Swapping side chains on a minibinder against a Desulfovibrionaceae histidine kinase

The target, a histidine kinase from Desulfovibrionaceae (possibly a single domain of it): MTHDARQRALFFLLGDHRLTPAEAAEALTVASTVLDKGLARLLEAADTANAPLCAETAHSLKGNLLNLGLPELAQTAQYATDTARQGRLDDVRAAGQTLALALSPLLPRH

The starting 81-residue minibinder: SLSIEELEKEVKRLFNQLSDEEKEKVFKLFRIFAFGSEDPESEEDGEEYEFRIRERLEVLLKIIKSVKSSSALSELEEQLQ

Backbone model:
Amino acid sequence: MTHDARQRALFFLLGDHRLTPAEAAEALTVASTVLDKGLARLLEAADTANAPLCAETAHSLKGNLLNLGLPELAQTAQYATDTARQGRLDDVRAAGQTLALALSPLLPRH
Amino acid sequence: SLSIEELEKEVKRLFNQLSDEEKEKVFKLFRIFAFGSEDPESEEDGEEYEFRIRERLEVLLKIIKSVKSSSALSELEEQLQ
Repeated sequence: MTHDARQRALFFLLGDHRLTPAEAAEALTVASTVLDKGLARLLEAADTANAPLCAETAHSLKGNLLNLGLPELAQTAQYATDTARQGRLDDVRAAGQTLALALSPLLPRH
Repeated sequence: SLSIEELEKEVKRLFNQLSDEEKEKVFKLFRIFAFGSEDPESEEDGEEYEFRIRERLEVLLKIIKSVKSSSALSELEEQLQ
């Protein structure tokens, strides 16, 4: 029984952060915006060959993902961080797209 | 985009408008997003430090606006009943 990223984040916010359901709902709304903005910034930085911004943005995403209880996705963000520092921006873009797909249940609908 | 000083000013302005209960909620939510990776002395401390400060201020501003909006909506809904 596999839960999507949103459900996993919700369980983590209720359990590990000990939020009430109302507080967790607010946290998910904030998380949705923070992750969406971070992913967009990561992909744009990769598209414009801004490796330092890619690394900084990916590192910030890693921290957010750990605090939402999504460590496997945090590992993908760490990979993007390391890859950006090596200048391999096509691989950063691929990692960002992988994150966007996995995080889709948390992201705003467009 | 705003400078760090402009972000700090706006955060202080809006935070000071909050009730004590709203301030507590802001602190709860901010704790989740301000303490991500525990690597404050990574390879690029100077540049990562400024990026982290800006990121924290932007997140804090978003949280404050979200808490204000939620409280305003609840008051409006109560008045319309």

All the structures and binding outcomes here came from computation, and none was measured.

Trial 1 combined F33N and E43Y, and the variant looked like a worse predicted binder than the starting design, which remained the reference. F33, on the binder's second helix, had rested against target V30 and A31, whereas E43 sat in a loop with no lasting contact. The variant could not be placed reliably, so its contacts were unknown. A small polar amide is a poor substitute for a phenyl ring on a nonpolar patch, making F33N the likelier culprit.

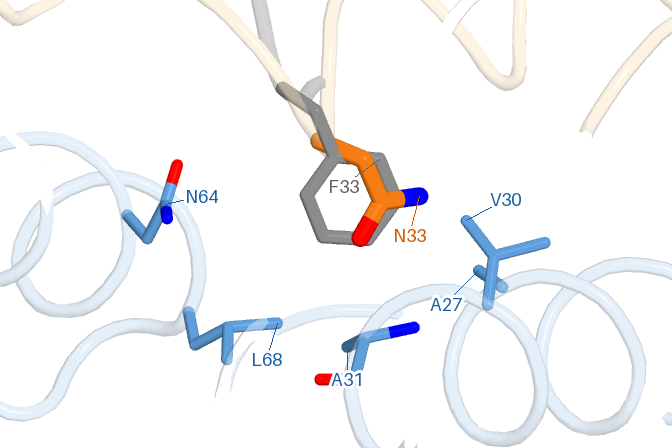
F33N beside target A27, V30, A31 and L68, with the old side chain gray, the new one orange and target residues blue. Dashes in these pictures mark polar contacts in a single prediction; the discussion ignores those that don't recur across predictions.

Trial 2 made K25F, E55L and E58M, and predicted engagement with the target faded. Binder K25, on helix 2, had formed a salt bridge with target E26, while E55 and E58, on helix 3, had paired with target R41. No dependable pose emerged. Nonpolar side chains can replace none of those charge pairs, and their combined loss may have been too much.

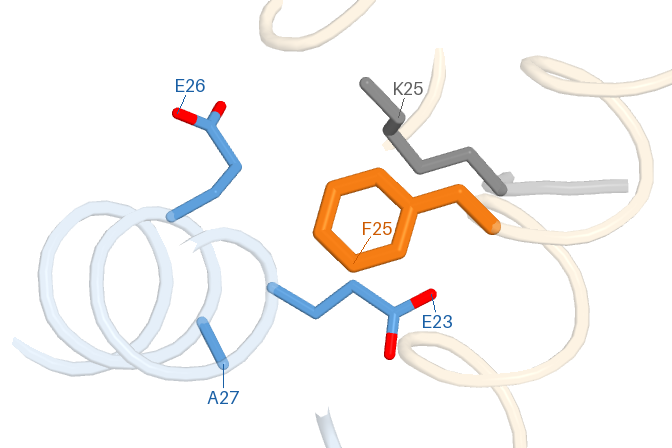
K25F with target E23, E26 and A27.

Trial 3 paired L29V with E58W, and the computed effect on binding was about neutral, so neither was kept. The smaller valine on helix 2 still reached target A27, as leucine had. The tryptophan gave up the salt bridge to target R41 and lay against target K37 instead. An indole along a lysine's aliphatic stem may have repaid the lost charge pair.

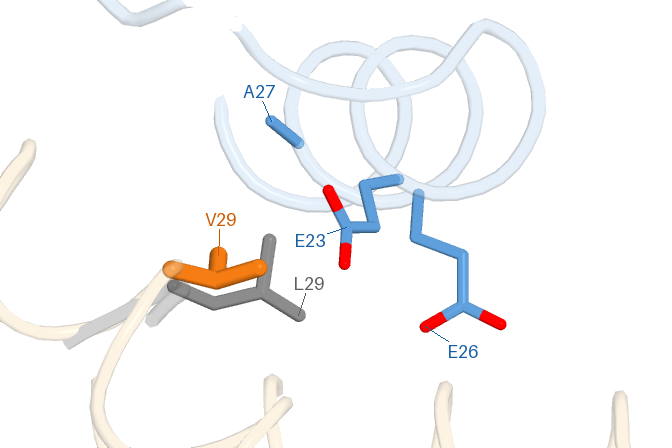
L29V with target E23, E26 and A27.

In trial 4, following I32E, F51I and E58R, the binder was predicted to hold the target far less tightly. Binder I32, on helix 2, had nestled among target L13, H17 and L19, with a backbone hydrogen bond to target N67, and F51 on helix 3 had leaned on target E56. The variant's position was uncertain, but there were plausible liabilities: a carboxylate in a largely greasy site, a lost ring, and an arginine facing target R41 where an acid had been.

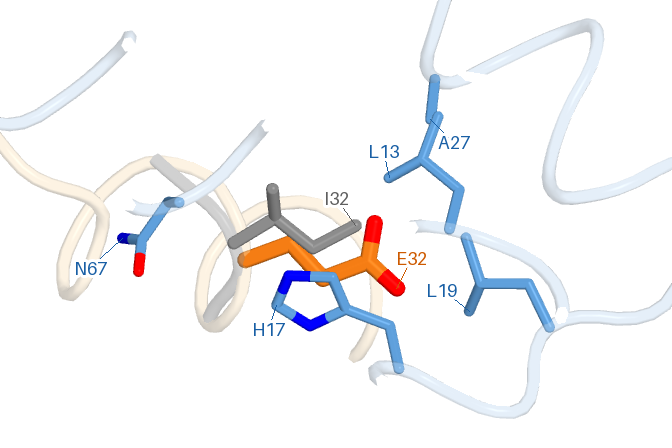
I32E, with the variant laid onto the earlier design's pose, near target L13, H17, L19 and N67.

Trial 5 made K28Q alone, and predicted affinity decreased. The lysine, on helix 2, had both lain against target E23 and formed a salt bridge with it. Glutamine is shorter and uncharged, and the model no longer settled on a binding mode. With no other swap to blame, this suggested that the lysine's reach and charge mattered.

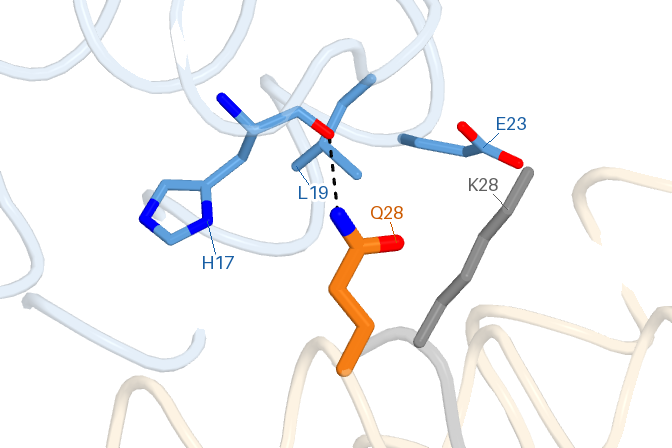
K28Q with target H17, L19 and E23.

For the F35Y, E47Y and I63V variant of trial 6, predicted binding persisted essentially unchanged, and the reference stayed. On helix 2, F35 had grazed target N67, and tyrosine merely brushed that residue and target S60. On helix 3, Y47 lost the glutamate's faint touch on target E56, while V63 met target V30 as isoleucine had. Little was gained or surrendered, which fitted the outcome.

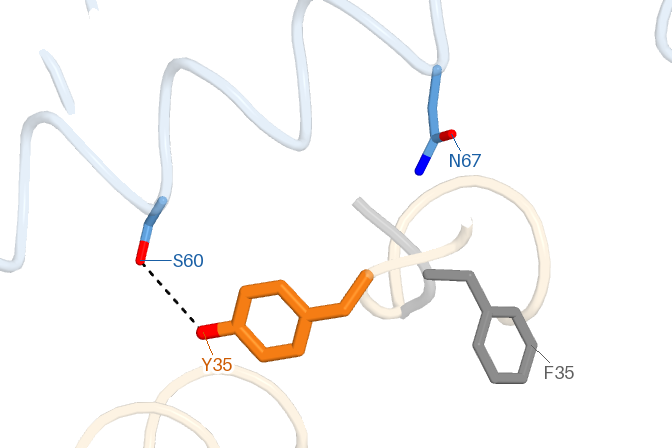
F35Y with target S60 and N67.

Trial 7 introduced F33H and K62R, giving what looked like a poorer binder in the model. No trustworthy pose was found. Histidine kept a ring at binder position 33 but offered a smaller, more polar one to target V30 and A31. Arginine added bulk on helix 3, where K62 had lain against target T33. Either could have spoiled the fit.

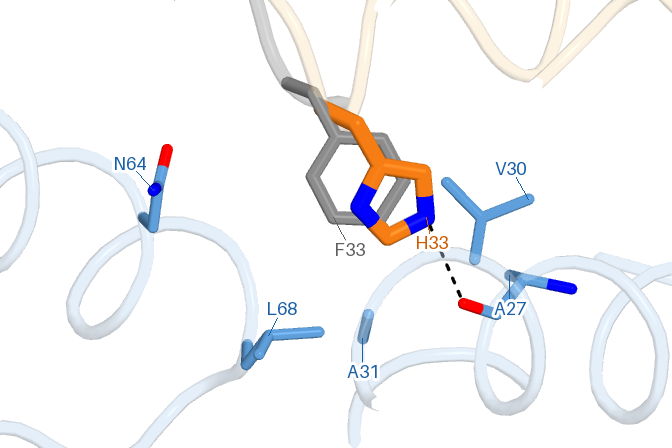
F33H with target A27, V30, A31 and L68.

Trial 8 brought K62A and E75K, and modelled engagement intensified, making this variant the reference. Where the lysine had pressed on target T33, alanine only skimmed T33 and V30. Binder position 75, further along helix 3, had no stable contact before or after. Removing a long, charged side chain may have let the helices sit together more comfortably, though the contacts showed no obvious gain and the swaps were not separated.

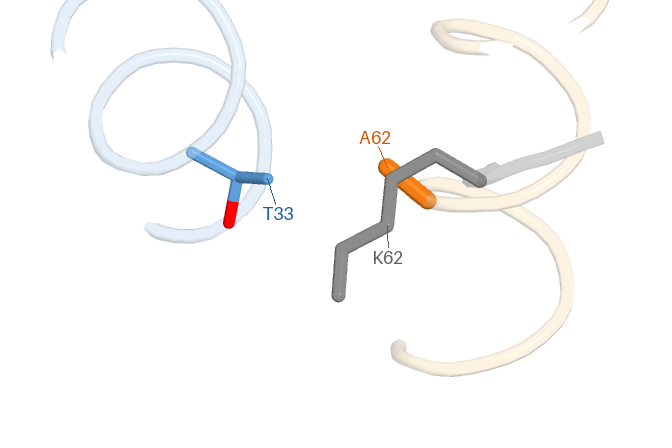
K62A with target T33.

Trial 9 combined K28R, F33D and D39Y, and the predicted effect was severely detrimental. In the reference, K28 lay along target L19 and E23, F33 covered target V30 and A31, and the loop residue D39 touched target H59. The variant had no credible placement. Arginine at least preserved the charge, so suspicion fell mainly on aspartate, which would be costly to bury against a nonpolar surface.

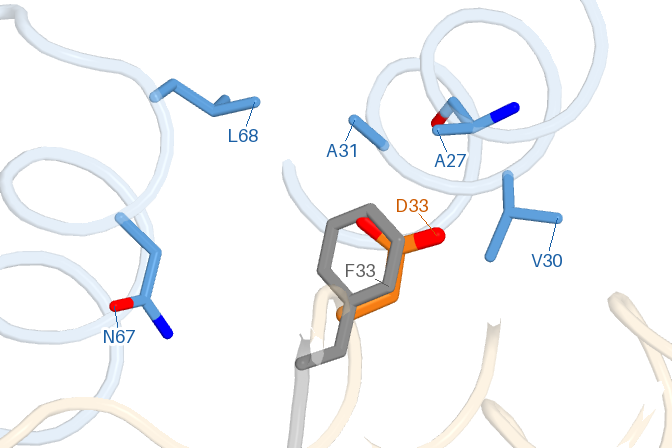
F33D with target A27, V30, A31 and L68.

In trial 10, following E48I, the binder was expected to bind more tightly, and it became the reference. The glutamate, on helix 3, had been pressed close to target E56, acid against acid. Isoleucine kept that contact without the charge and extended it to target P52 and L53, while binder F35 picked up target N64. This single swap probably did two jobs, relieving repulsion and covering a hydrophobic patch.

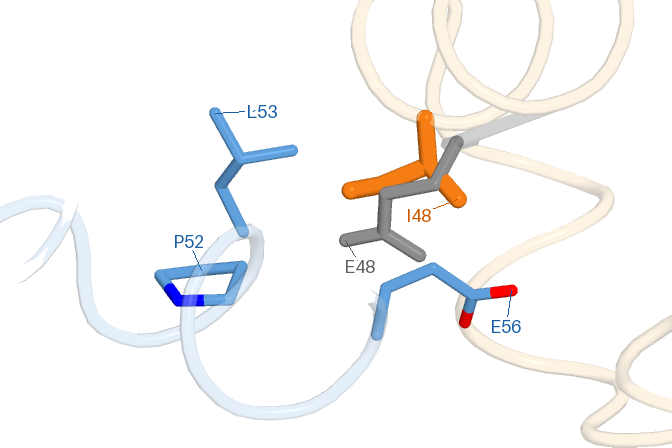
E48I, with the old binder laid onto the new pose, beside target P52, L53 and E56.

With I32N, F35L and E55Q in trial 11, computed affinity fell sharply. The swaps disturbed binder I32's seat among target L13, H17 and L19, F35's contact with target N64, and a hydrogen bond that E55 now made to target S60. The resulting pose was too uncertain to read. As in trial 4, a polar residue at position 32 accompanied a large loss, hinting that this site needed a hydrophobic side chain.

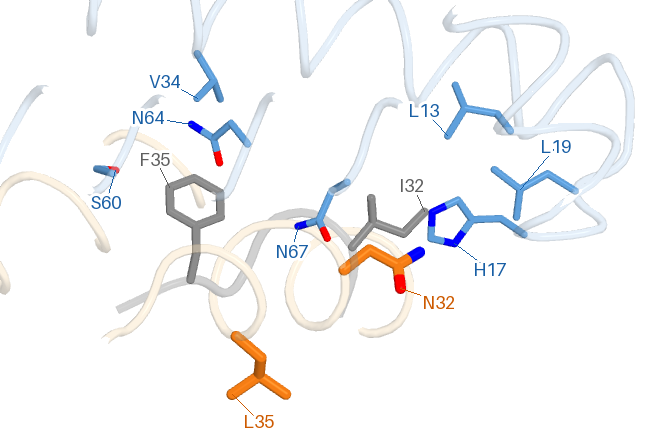
I32N and F35L with target L13, H17, L19, S60, N64 and N67.

For trial 12's K28Y and D39F variant, predicted binding deteriorated. Tyrosine lay on target L19 but abandoned the lysine's salt bridge to target E23. Neither residue at binder position 39 held a steady contact. Binder L29 gained target E26 and R52 gained target E56, while S70 slipped off E26. Together with K28Q, this suggested that neutral side chains could not stand in for the lysine.

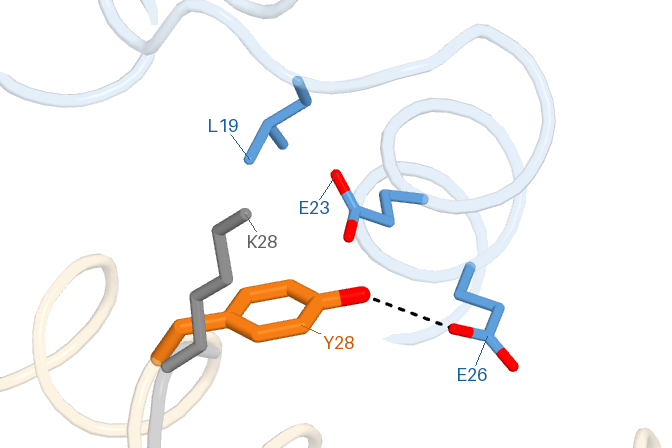
K28Y with target L19, E23 and E26.

Trial 13 made G36A and L73I, and the variant looked like a better predicted binder, so it took over as the reference. Neither position, on helices 2 and 3 respectively, touched the target consistently before or after. Binder S66 gained target T29, and F35 left target N64. Alanine favors a helix more than glycine does and may have steadied helix 2, but the contacts did not explain the gain, and L73I could have contributed.

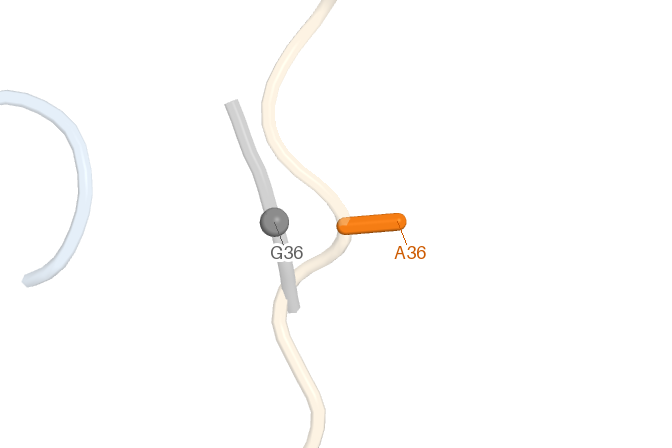
G36A, with no target residue near enough to draw.

Trial 14 paired K28M with F33L, and predicted engagement faded markedly. Methionine still lay on target E23 but lost the salt bridge and the contact with target L19. Binder F33 by now spanned target A27, V30, A31 and L68, whereas leucine reached only V30 and A31. Although binder L29 gained target E26, A62 let go of target T33 and S66 of target E26 and T29. Hydrophobicity alone apparently did not suffice at one or both positions.

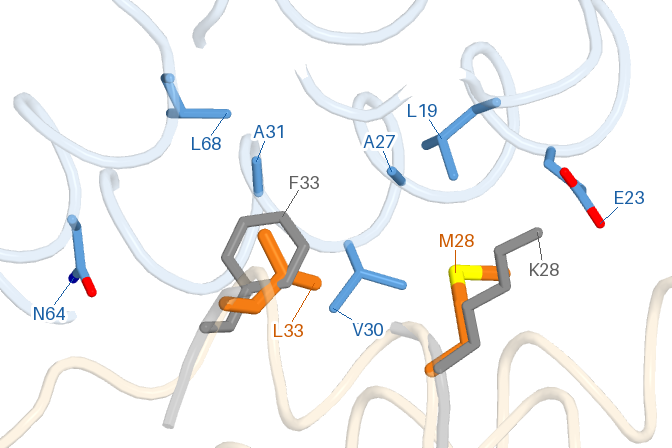
F33L and K28M with target L19, E23, A27, V30, A31 and L68.

Trial 15 made only F27I, and its computed effect was strongly detrimental. Neither side chain at this helix 2 position had a persistent target contact. Yet on helix 3, binder A62 lost target T33, and S66 lost both target T29 and its hydrogen bond to the backbone of target E26. The ring may have been supporting the binder's own fold, holding helix 3 in position.

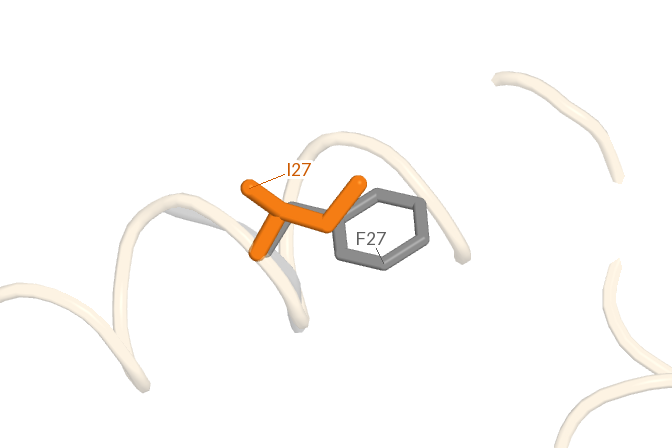
F27I, with no target residue within drawing range.

In trial 16, following R52P and E58D, the binder was predicted to bind much less tightly. Aspartate kept the salt bridge to target R41, while proline touched target E56 without the arginine's charge pair. The pose shifted: binder Y49 met target H59 and F51 met target S60 and G63, but I48 left target P52 and L53, and E47 lost its hydrogen bond to target N50. Proline lacks the amide hydrogen a helix needs, so distortion of helix 3 seemed the likeliest cause.

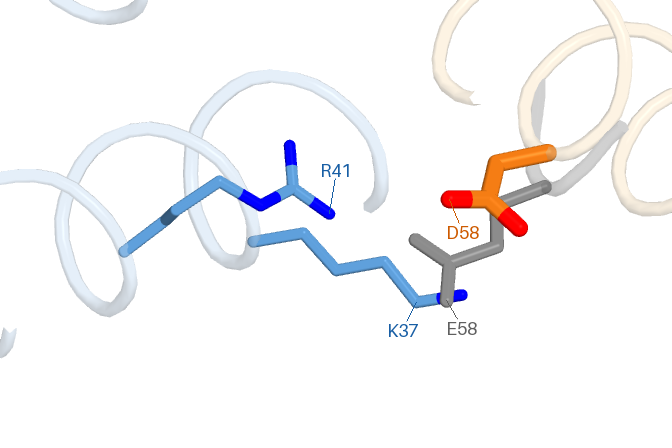
E58D with target K37 and R41.

With F33L, I48Q and E58S in trial 17, modelled affinity dropped steeply. Leucine held target A27 and V30 but not A31 or L68, glutamine kept only target E56, and serine lost target R41, which binder E55 took up. Binder E47 and A62 also lost their contacts, while L29 and S66 made new ones with target E26, S66 giving up its bond to that residue's backbone. Thinning both hydrophobic patches at once probably outweighed those compensations.

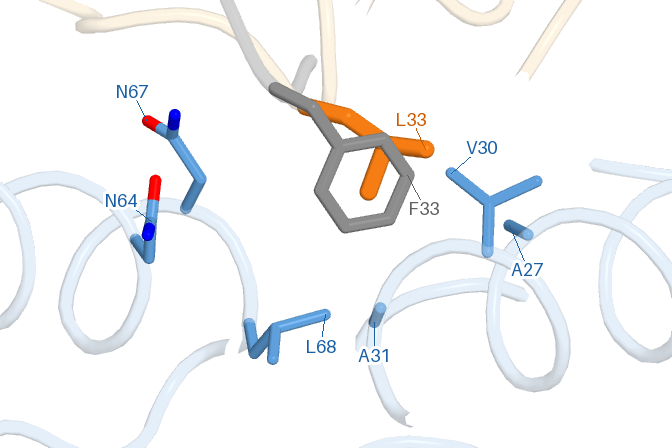
F33L with target A27, V30, A31 and L68.

For the F35E and I73K variant of trial 18, predicted binding held roughly steady, and the swaps were not adopted. Binder F35 had been lying across target H59, S60 and G63. Glutamate made no lasting contact there, but neighboring A36 reached G63. Position 73 stayed clear of the target. Despite its contacts, the ring at 35 appeared dispensable.

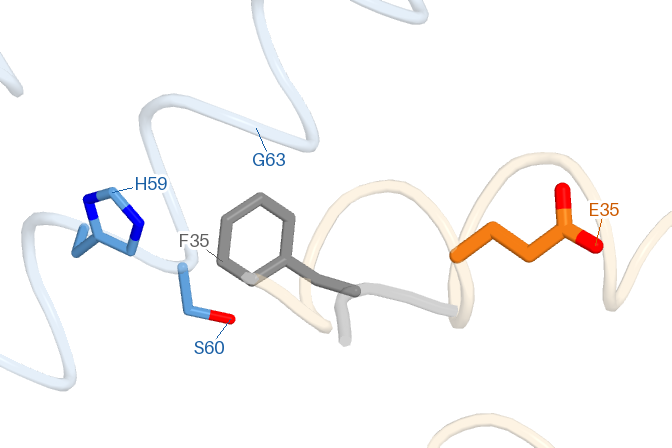
F35E with target H59, S60 and G63.

Trial 19 combined L29I, E55N and I63A, and the variant looked like a better predicted binder, becoming the reference. Isoleucine spread across target E26, A27 and V30, where leucine had met only A27. Alanine nearly withdrew from V30, and asparagine reduced the hydrogen bond with target S60 to a light touch. Binder A36 gained target G63, and D39 gained target H59 and a salt bridge to target R85, while I32, F33 and I48 lost target L19, A27 and P52 respectively. Trimming position 63 may have made room for I29, though no swap could be credited alone.

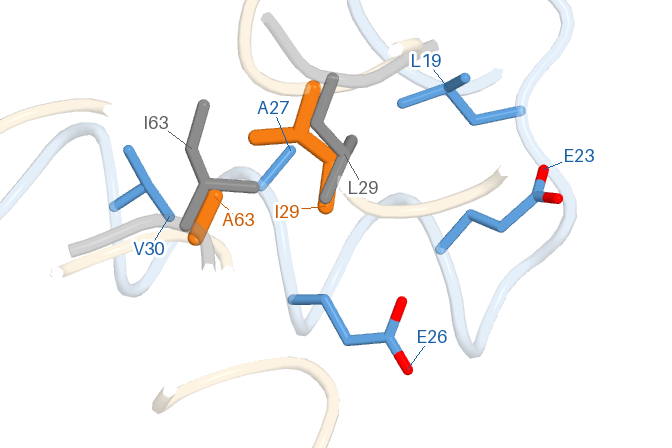
L29I and I63A with target E26, A27 and V30.

That design was the overall best, carrying L29I, G36A, E48I, E55N, K62A, I63A, L73I and E75K. It had a confidently modelled interface and was predicted to bind far better than the start.

Its sequence: SLSIEELEKEVKRLFNQLSDEEKEKVFKIFRIFAFASEDPESEEDGEIYEFRIRNRLEVLLAAIKSVKSSSAISKLEEQLQ

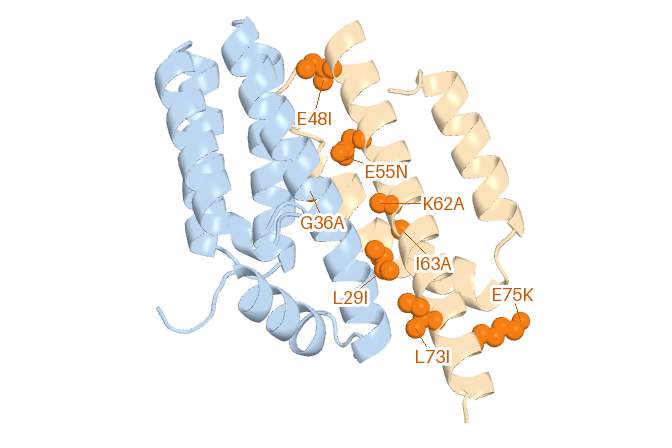
The final complex, with the target pale blue, the binder pale orange and side chains that differ from the start as orange spheres.

The predictions favor a binder whose second helix lays hydrophobic side chains on this target: isoleucine at 29 over target A27 and V30, isoleucine at 32 by target H17, and phenylalanine at 33 over target V30, A31 and L68. Every variant that replaced I32 or F33 fared worse, although always with other swaps present. On helix 3, they favor isoleucine over an acid at 48, beside target L53 and E56, with F51 on the same patch. Small residues at 36, 62 and 63 accompanied gains, and S66 and S70 supplied hydrogen bonds to target E26.

Around those patches, the predictions favor complementary charges, most clearly binder K28 against target E23. The best design also paired R52 with target E56, D39 and E41 with target R85, and E58 with target R41, though tryptophan at 58 appeared tolerable. They argue against polar residues at 32 and 33, a smaller side chain in place of F33, a neutral residue at 28 and proline within helix 3. They also favor keeping F27, which mattered greatly in the model without any steady contact with the target.